Researcher: The target is a bacterial DUF1643 domain-containing protein: MKTGAYFSVCRKYRYSLWRSWDDSKPYAMFIGLNPSTADEKADDPTIRRCINFSKEWGFGGLYMVNLFAFRATKPSDLMRAVEPVGSDNDKQIKTLASNAGIVVAAWGNDGTYLHRSKEITKMLPNLKCLKINKSGEPAHPLYQPKSARPKNR

The starting design is a 70-residue minibinder: MKESEKRALFREIYEALKRKGYSREELEALRDAALEEYDKHAKKKGGTPEYERRKAQIETKIAAINRALR

Modelled complex:
């Protein structure tokens, strides 16, 4: 499996992370809230779940991007960041989405922070999701069964 | 809370912060207080429009303080 990630020089921002196992197939793209602990080599539970979804759906790889590129493990730490989106984030999202086999919104209820859910939905009009929460926001991958299939929003 | 309401609230808070002329240290203290408020609110039972409205108000205050810190 080929692995990598694109970080800012200071490594406070992770703009994208990728895993590839079959170059002959398109990749799936997931849009989360913000990066946690996964890096170029190490997976976290969210990345492992998304790898399994991508394989089950017949894709040859995945990209993980986020509404906010700022690395944080708690929502309050994310909100302490003055510029949590990151300067390269929207460009990465647009470029990677244009080449993806599917784009899945999965950022959870906090995606409304700083209008990001609305901005990205406007930028990418054909987003799929795993489930729509009561709030109207797409559910996080870890809260979904392993058998989940992508749905229209 | 509608997006237009959030933007109006943001402008109101940001303009008030600018008028007061807070130092960086004072703005950071205001942000710490707002983050504490956010954390306390997050512990309450959610699922109501009132809960979501207050959450959005606190988030907007933090965003305005961060803008003033730029």
């Amino acid at each position: 499996m080929k692995t990598g990630a694109y970080f800012s020089v200071c490594r406070k921002y992770r703009y994208s992370l990728w895993r590839s196992w079959d170059d002959s197939k398109p990749y799936a793209m997931f849009i989360g809230l913000n990066p946690s602990t996964a890096d170029e080599k190490a997976d976290d539970p969210t990345i492992r779940r998304c790898i399994n979804f991508s394989k089950e759906w017949g894709f040859g790889g995945l990209y993980m991007v986020n509404l906010f590129a700022f690395r944080a493990t708690k929502p309050s730490d994310l909100m302490r960041a003055v510029e949590p989106v990151g300067s390269d984030n929207d460009k990465q999202i647009k470029t990677l989405a244009s080449n993806a086999g599917i784009v899945v919104a999965a950022w959870g209820n906090d995606g409304t922070y700083l209008h990001r859910s609305k901005e990205i939905t406007k930028m990418l009009p054909n987003l799929k999701c795993l489930k729509i929460n009561k709030s109207g926001e797409p559910a996080h991958p870890l809260y979904q069964p392993k058998s989940a299939r992508p749905k229209n929003r | 809370m509608k997006e237009s309401e959030k933007r109006a609230l943001f402008r109101e808070i940001y303009e008030a912060l600018k008028r007061k002329g807070y130092s960086r240290e004072e703005l950071e203290a205001l942000r710490d207080a707002a983050l504490e408020e956010y954390d306390k609110h997050a512990k309450k039972k959610g699922g109501t429009p009132e809960y979501e409205r207050r959450k959005a108000q606190i988030e907007t205050k933090i965003a305005a303080i961060n803008r003033a810190l730029r």

Where do they meet?

Modeller: Mainly at two stretches of the target, P75 to E83 and N109 to H115. The binder's second and third helices cover M79, R80, D110 and Y113, while its first reaches H115. Residues we number up to 70 are the binder's, and higher ones are the target's. All structures and binding outcomes here are computed, and none is measured.

Researcher: What does R70K do, at the binder's tip?

Modeller: It ranks lower. R70 rests against the target's E83, and with lysine the complex has no reliable placement, although the charge is preserved.

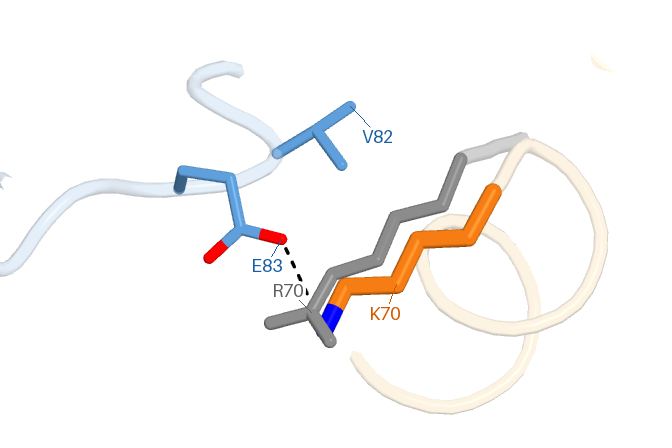
R70K near V82 and E83, with the old side chain gray, the new one orange and target residues blue. Throughout, dashed lines are the polar contacts of just the one model drawn; a bond that most other predictions lack is treated as absent in the text.

Researcher: And K6H, in the first helix?

Modeller: That is predicted to be beneficial. Lysine only grazes T112 and H115, whereas histidine lies against H115, perhaps helped by its flat ring. Elsewhere, hydrogen bonds form from Y38 to D110, K55 to the N109 backbone and E59 to T112, while E3 loses its bond to H115. K6H enters the working design.

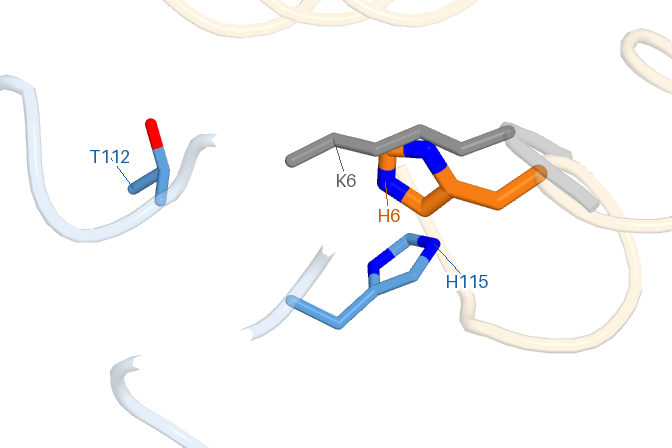
K6H beside the target's T112 and H115.

Researcher: What about R70K on this background?

Modeller: It is predicted to be neutral. R70 now touches V82; lysine keeps that contact and adds a salt bridge to E83, without a net gain. Arginine stays.

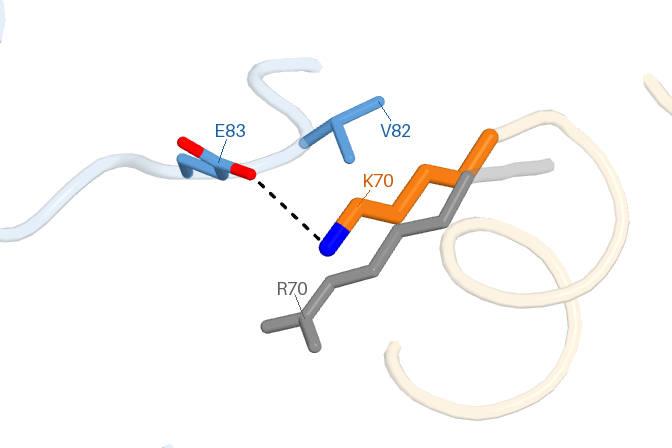
R70K with the target's V82 and E83.

Researcher: How does Y38H+E59A fare, across the second and third helices?

Modeller: Predicted binding is far weaker, and the pose becomes uncertain. Y38 covers M79 and bonds to D110, while E59 lies against T112 and Y113. Shrinking both plausibly hollows out the interface, but their shares cannot be separated.

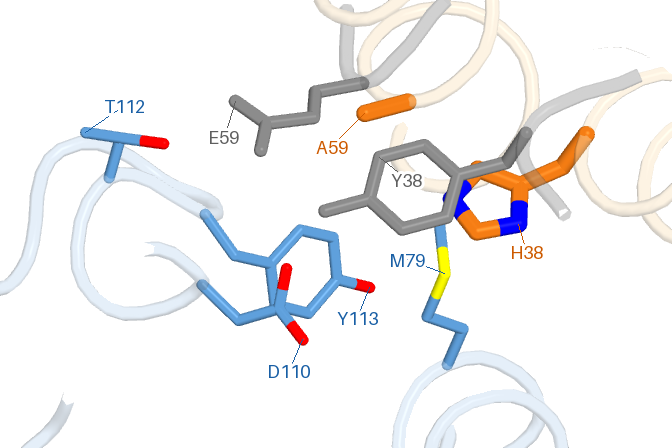
Y38H+E59A among the target's M79, D110, T112 and Y113.

Researcher: What happens with K55Y, in the third helix?

Modeller: It ranks far lower, with no dependable pose. Lysine donates a hydrogen bond to the N109 backbone near the acidic D110, a job that a rigid, uncharged ring may be unable to do.

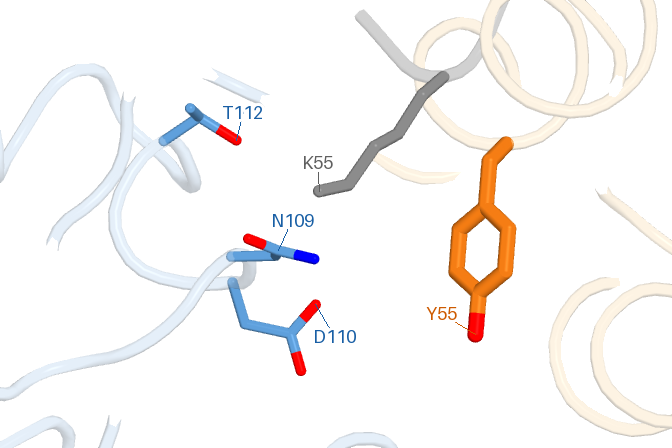
K55Y near the target's N109, D110 and T112.

Researcher: And K55D?

Modeller: The modelled interaction gets much weaker, and the placement is unclear. Aspartate cannot donate that bond and would bring negative charge toward D110. Both results suggest a need for a long, positive side chain.

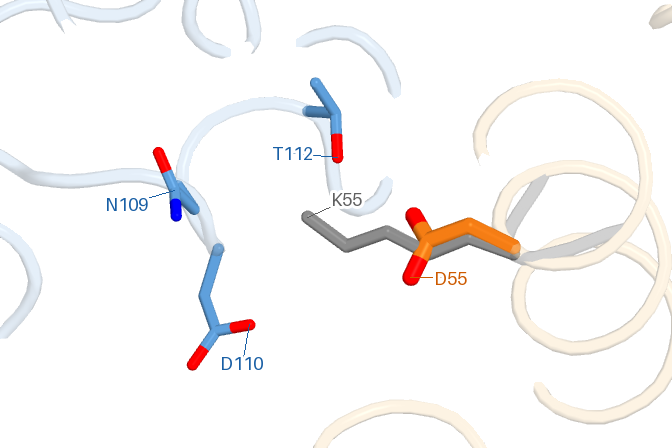
K55D laid onto the earlier pose, near N109, D110 and T112.

Researcher: What of E52A+L69Y, at opposite ends of the third helix?

Modeller: The pair is predicted to be strongly deleterious, leaving no trustworthy pose. E52 only brushes S135, and L69 only brushes V82, so the contacts don't explain it.

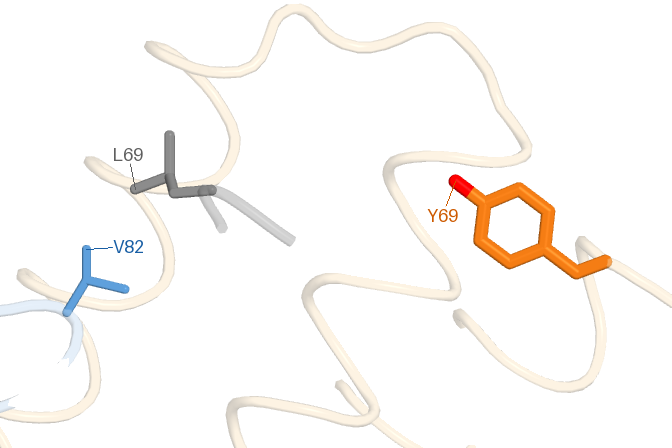
L69Y laid onto the earlier pose, beside V82.

Researcher: How about Y38W+R70E?

Modeller: It ranks far lower, and the binder's position is unresolved. Tryptophan lacks the hydroxyl that Y38 offers D110, and glutamate puts an acid near E83. Either could be responsible.

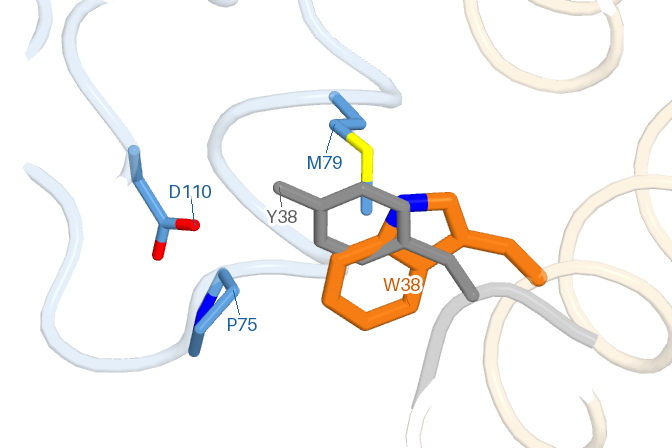
Y38W with the target's P75, M79 and D110.

Researcher: What comes of R31I+E52P?

Modeller: Much weaker predicted binding, without a credible pose. R31, in the second helix, lies along the target's R80 and bonds to its backbone despite their like charges. Isoleucine's side chain cannot make that bond, and proline may also disturb the third helix.

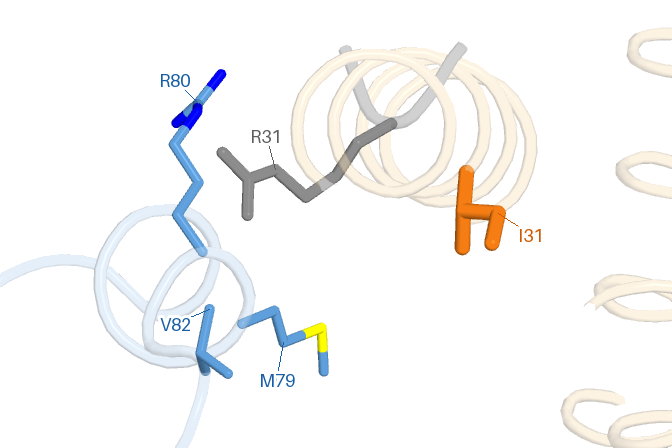
R31I laid onto the earlier pose, near M79, R80 and V82.

Researcher: And D32P+Y38L, both in the second helix?

Modeller: The modelled interaction gets far weaker, and no pose is convincing. The pair removes the side chains that form a salt bridge with R80 and a hydrogen bond with D110. A mid-helix proline is a further suspect.

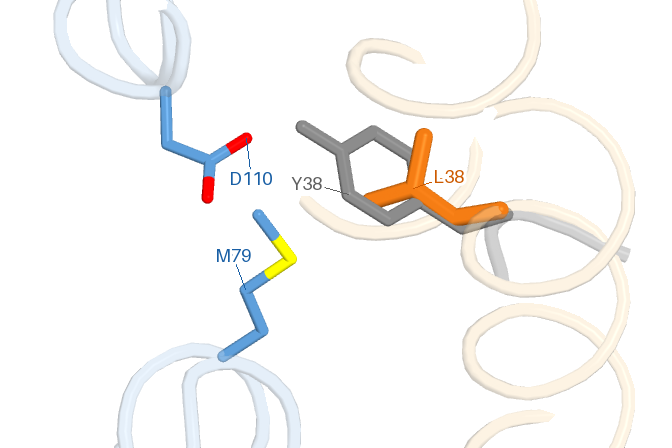
Y38L laid onto the earlier pose, beside M79 and D110.

Researcher: What does N66D+R70Q do, near the binder's end?

Modeller: It ranks far lower, with the placement in doubt. N66 donates a hydrogen bond to the M79 backbone, which aspartate cannot do, and R70 touches V82. The pair also makes this end more negative near E83, which may contribute.

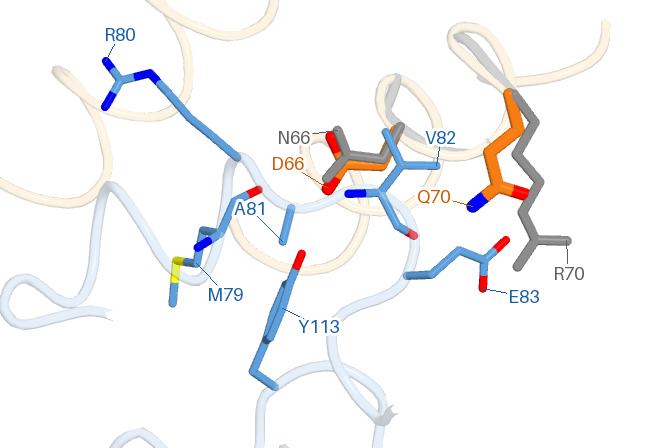
N66D+R70Q laid onto the earlier pose, near M79, R80, A81, V82, E83 and Y113.

Researcher: What about H41L, in the second helix?

Modeller: Predicted binding is weaker. Neither residue touches the target consistently, so the effect is probably indirect. E59 loses its packing against T112, and I62 against Y113, though new contacts appear, including a salt bridge from E3 to K122. Histidine stays.

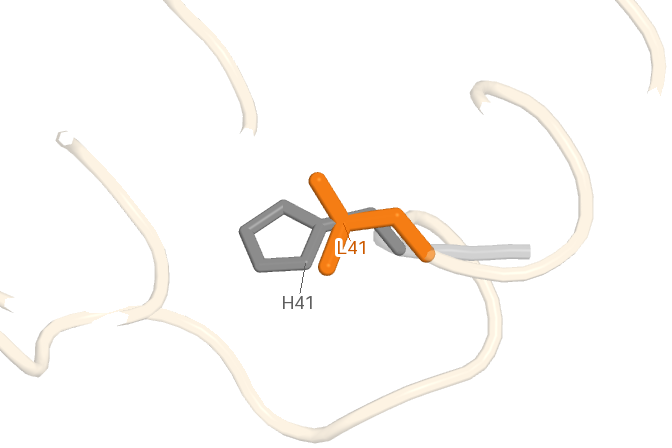
H41L, with no target residue close enough to be drawn.

Researcher: And L35V+N66S?

Modeller: That is predicted to be deleterious. Valine keeps leucine's contacts with M79 and R80 and adds S76. Serine loses the bond to the M79 backbone and only skims the surrounding residues. That loss is the likelier cause, though neither replacement is isolated.

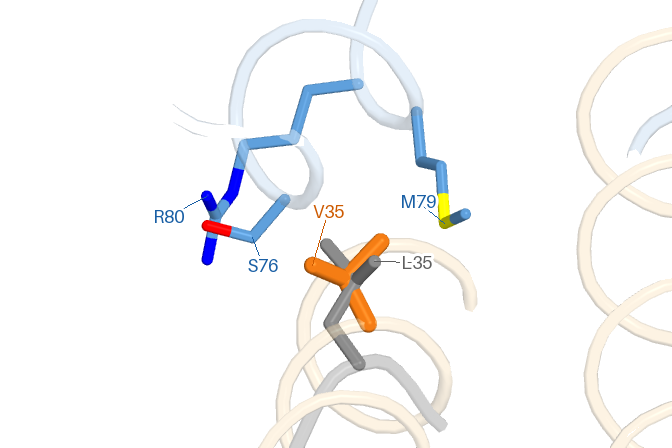
L35V against the target's S76, M79 and R80.

Researcher: How does H41L+E59Y fare?

Modeller: The modelled interaction gets much stronger. Glutamate at 59 bonds to T112 but sits close to the like-charged D110. Tyrosine removes that repulsion, bonds to D110, and fits against M79, T112 and Y113. Y38 also settles against P75 and D110, and L35 against S76. L41 still makes no lasting contact, and H41L alone ranks lower, so I infer that tyrosine drives the gain. Both replacements join the working design.

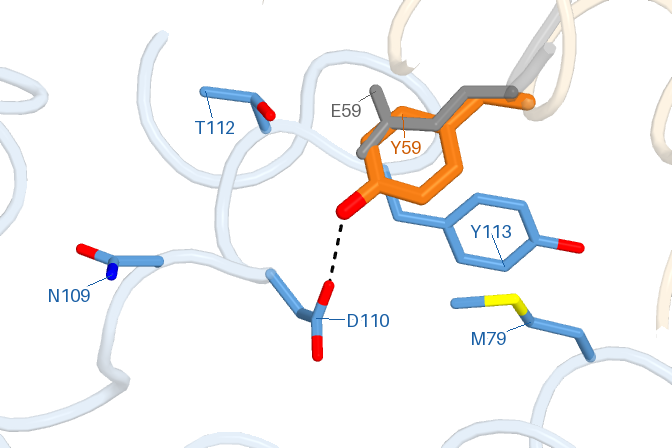
E59Y among the target's M79, N109, D110, T112 and Y113.

Researcher: What does Y59F do?

Modeller: It ranks higher. The hydrogen bond to D110 goes, but the ring keeps its other contacts and now lies against D110 too. K55 gains a salt bridge with D110, so removing the hydroxyl may free that acid for a better partner. F59 is carried forward.

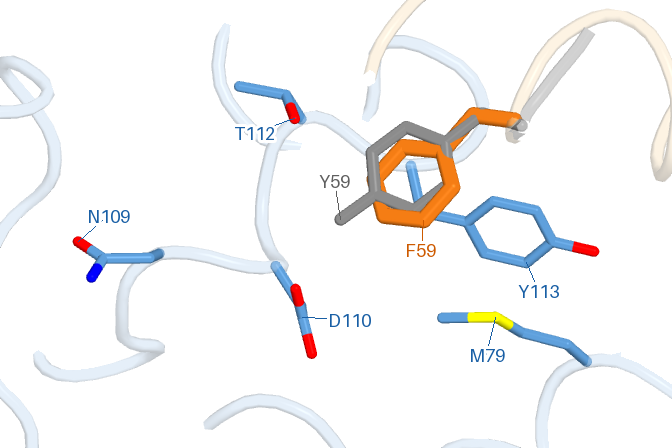
Y59F among the target's M79, N109, D110, T112 and Y113.

Researcher: What about Y38H by itself?

Modeller: Predicted binding is weaker. Tyrosine spans P75, M79 and D110, and bonds to D110. Histidine retains only M79, apparently lacking the reach for the rest.

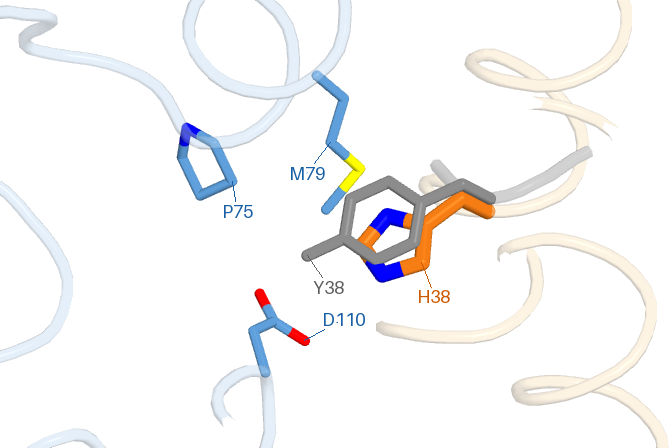
Y38H near the target's P75, M79 and D110.

Researcher: And K55N?

Modeller: It is predicted to be strongly deleterious. Lysine's bond to the N109 backbone and salt bridge with D110 both vanish, and asparagine merely grazes T112. As with tyrosine and aspartate, the likely problem is the missing long, positive side chain.

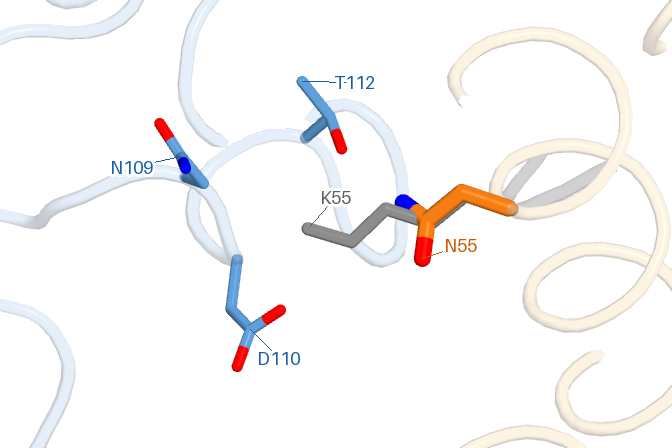
K55N beside the target's N109, D110 and T112.

Researcher: What happens with Y38K?

Modeller: The modelled interaction gets weaker. Lysine keeps M79 and forms a salt bridge with D110, but gives up the ring's packing against P75 and D110. K55 also fits less closely against D110, and K45 approaches the like-charged K134. The new charge pair seems a poor trade for the ring.

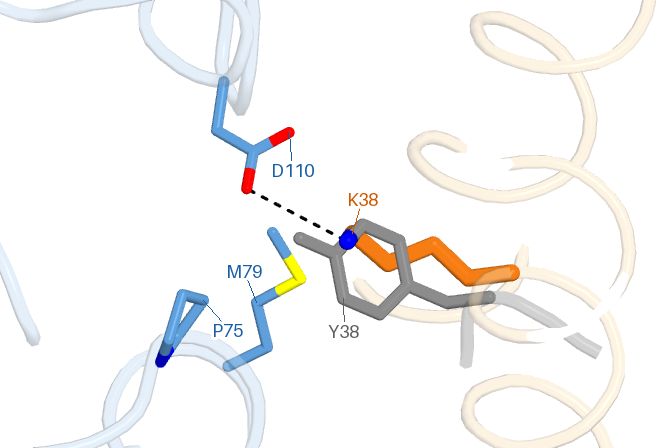
Y38K near the target's P75, M79 and D110.

Researcher: And F59K?

Modeller: It ranks far lower, with no reliable pose. Phenylalanine fills the space among M79, D110, T112 and Y113. Lysine could in principle pair with D110, but this spot appears to prefer an uncharged ring to either charge.

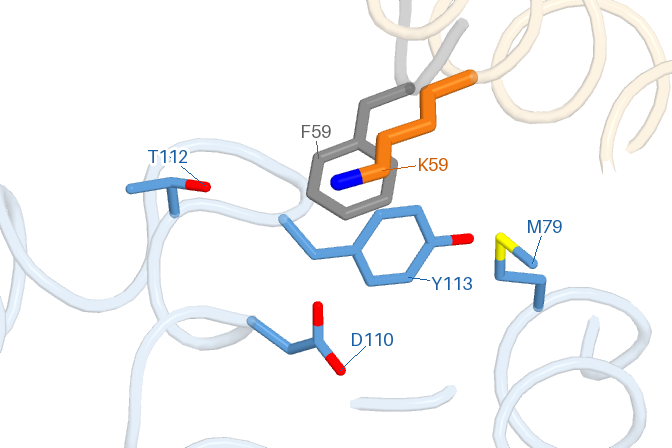
F59K among the target's M79, D110, T112 and Y113.

Researcher: Which design is best overall?

Modeller: The one from round 15, carrying K6H+H41L+E59F relative to the start. Its predicted binding is far stronger than the starting design's, and its modelled interface is confident.

Its sequence is: MKESEHRALFREIYEALKRKGYSREELEALRDAALEEYDKLAKKKGGTPEYERRKAQIFTKIAAINRALR

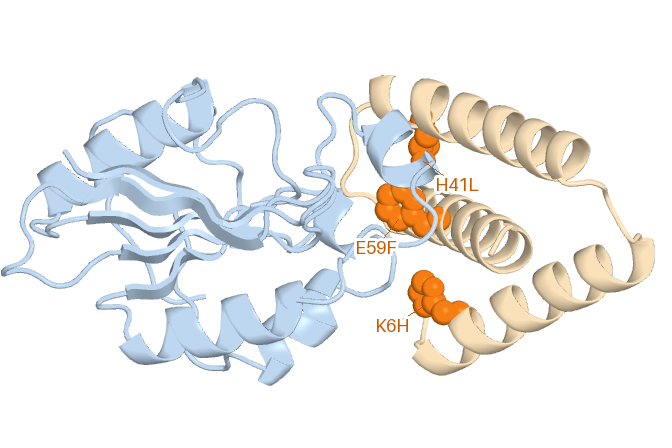
The final complex, with the target pale blue, the binder pale orange and side chains that differ from the start as orange spheres.

Researcher: What does this target want from a binder?

Modeller: The predictions favor a hydrophobic core around the target's M79 and Y113, formed by the binder's L35, Y38, F59 and I62. Position 59 does best with an aromatic ring, phenylalanine ahead of tyrosine. Position 38 favors tyrosine, which reaches P75 and bonds to D110, and position 55 favors lysine, which engages both D110 and the N109 backbone. At the edge, histidine at 6 suits H115. R31 and D32 hold R80, and N66 bonds to the M79 backbone, though the evidence for those comes only from paired replacements.

The predictions argue against charge at 59, short or non-positive side chains at 55, and giving up tyrosine at 38. Helix prolines and extra acid near E83 are also suspect, less certainly. An added salt bridge does not by itself improve predicted binding, as the lysines at 38 and 70 show.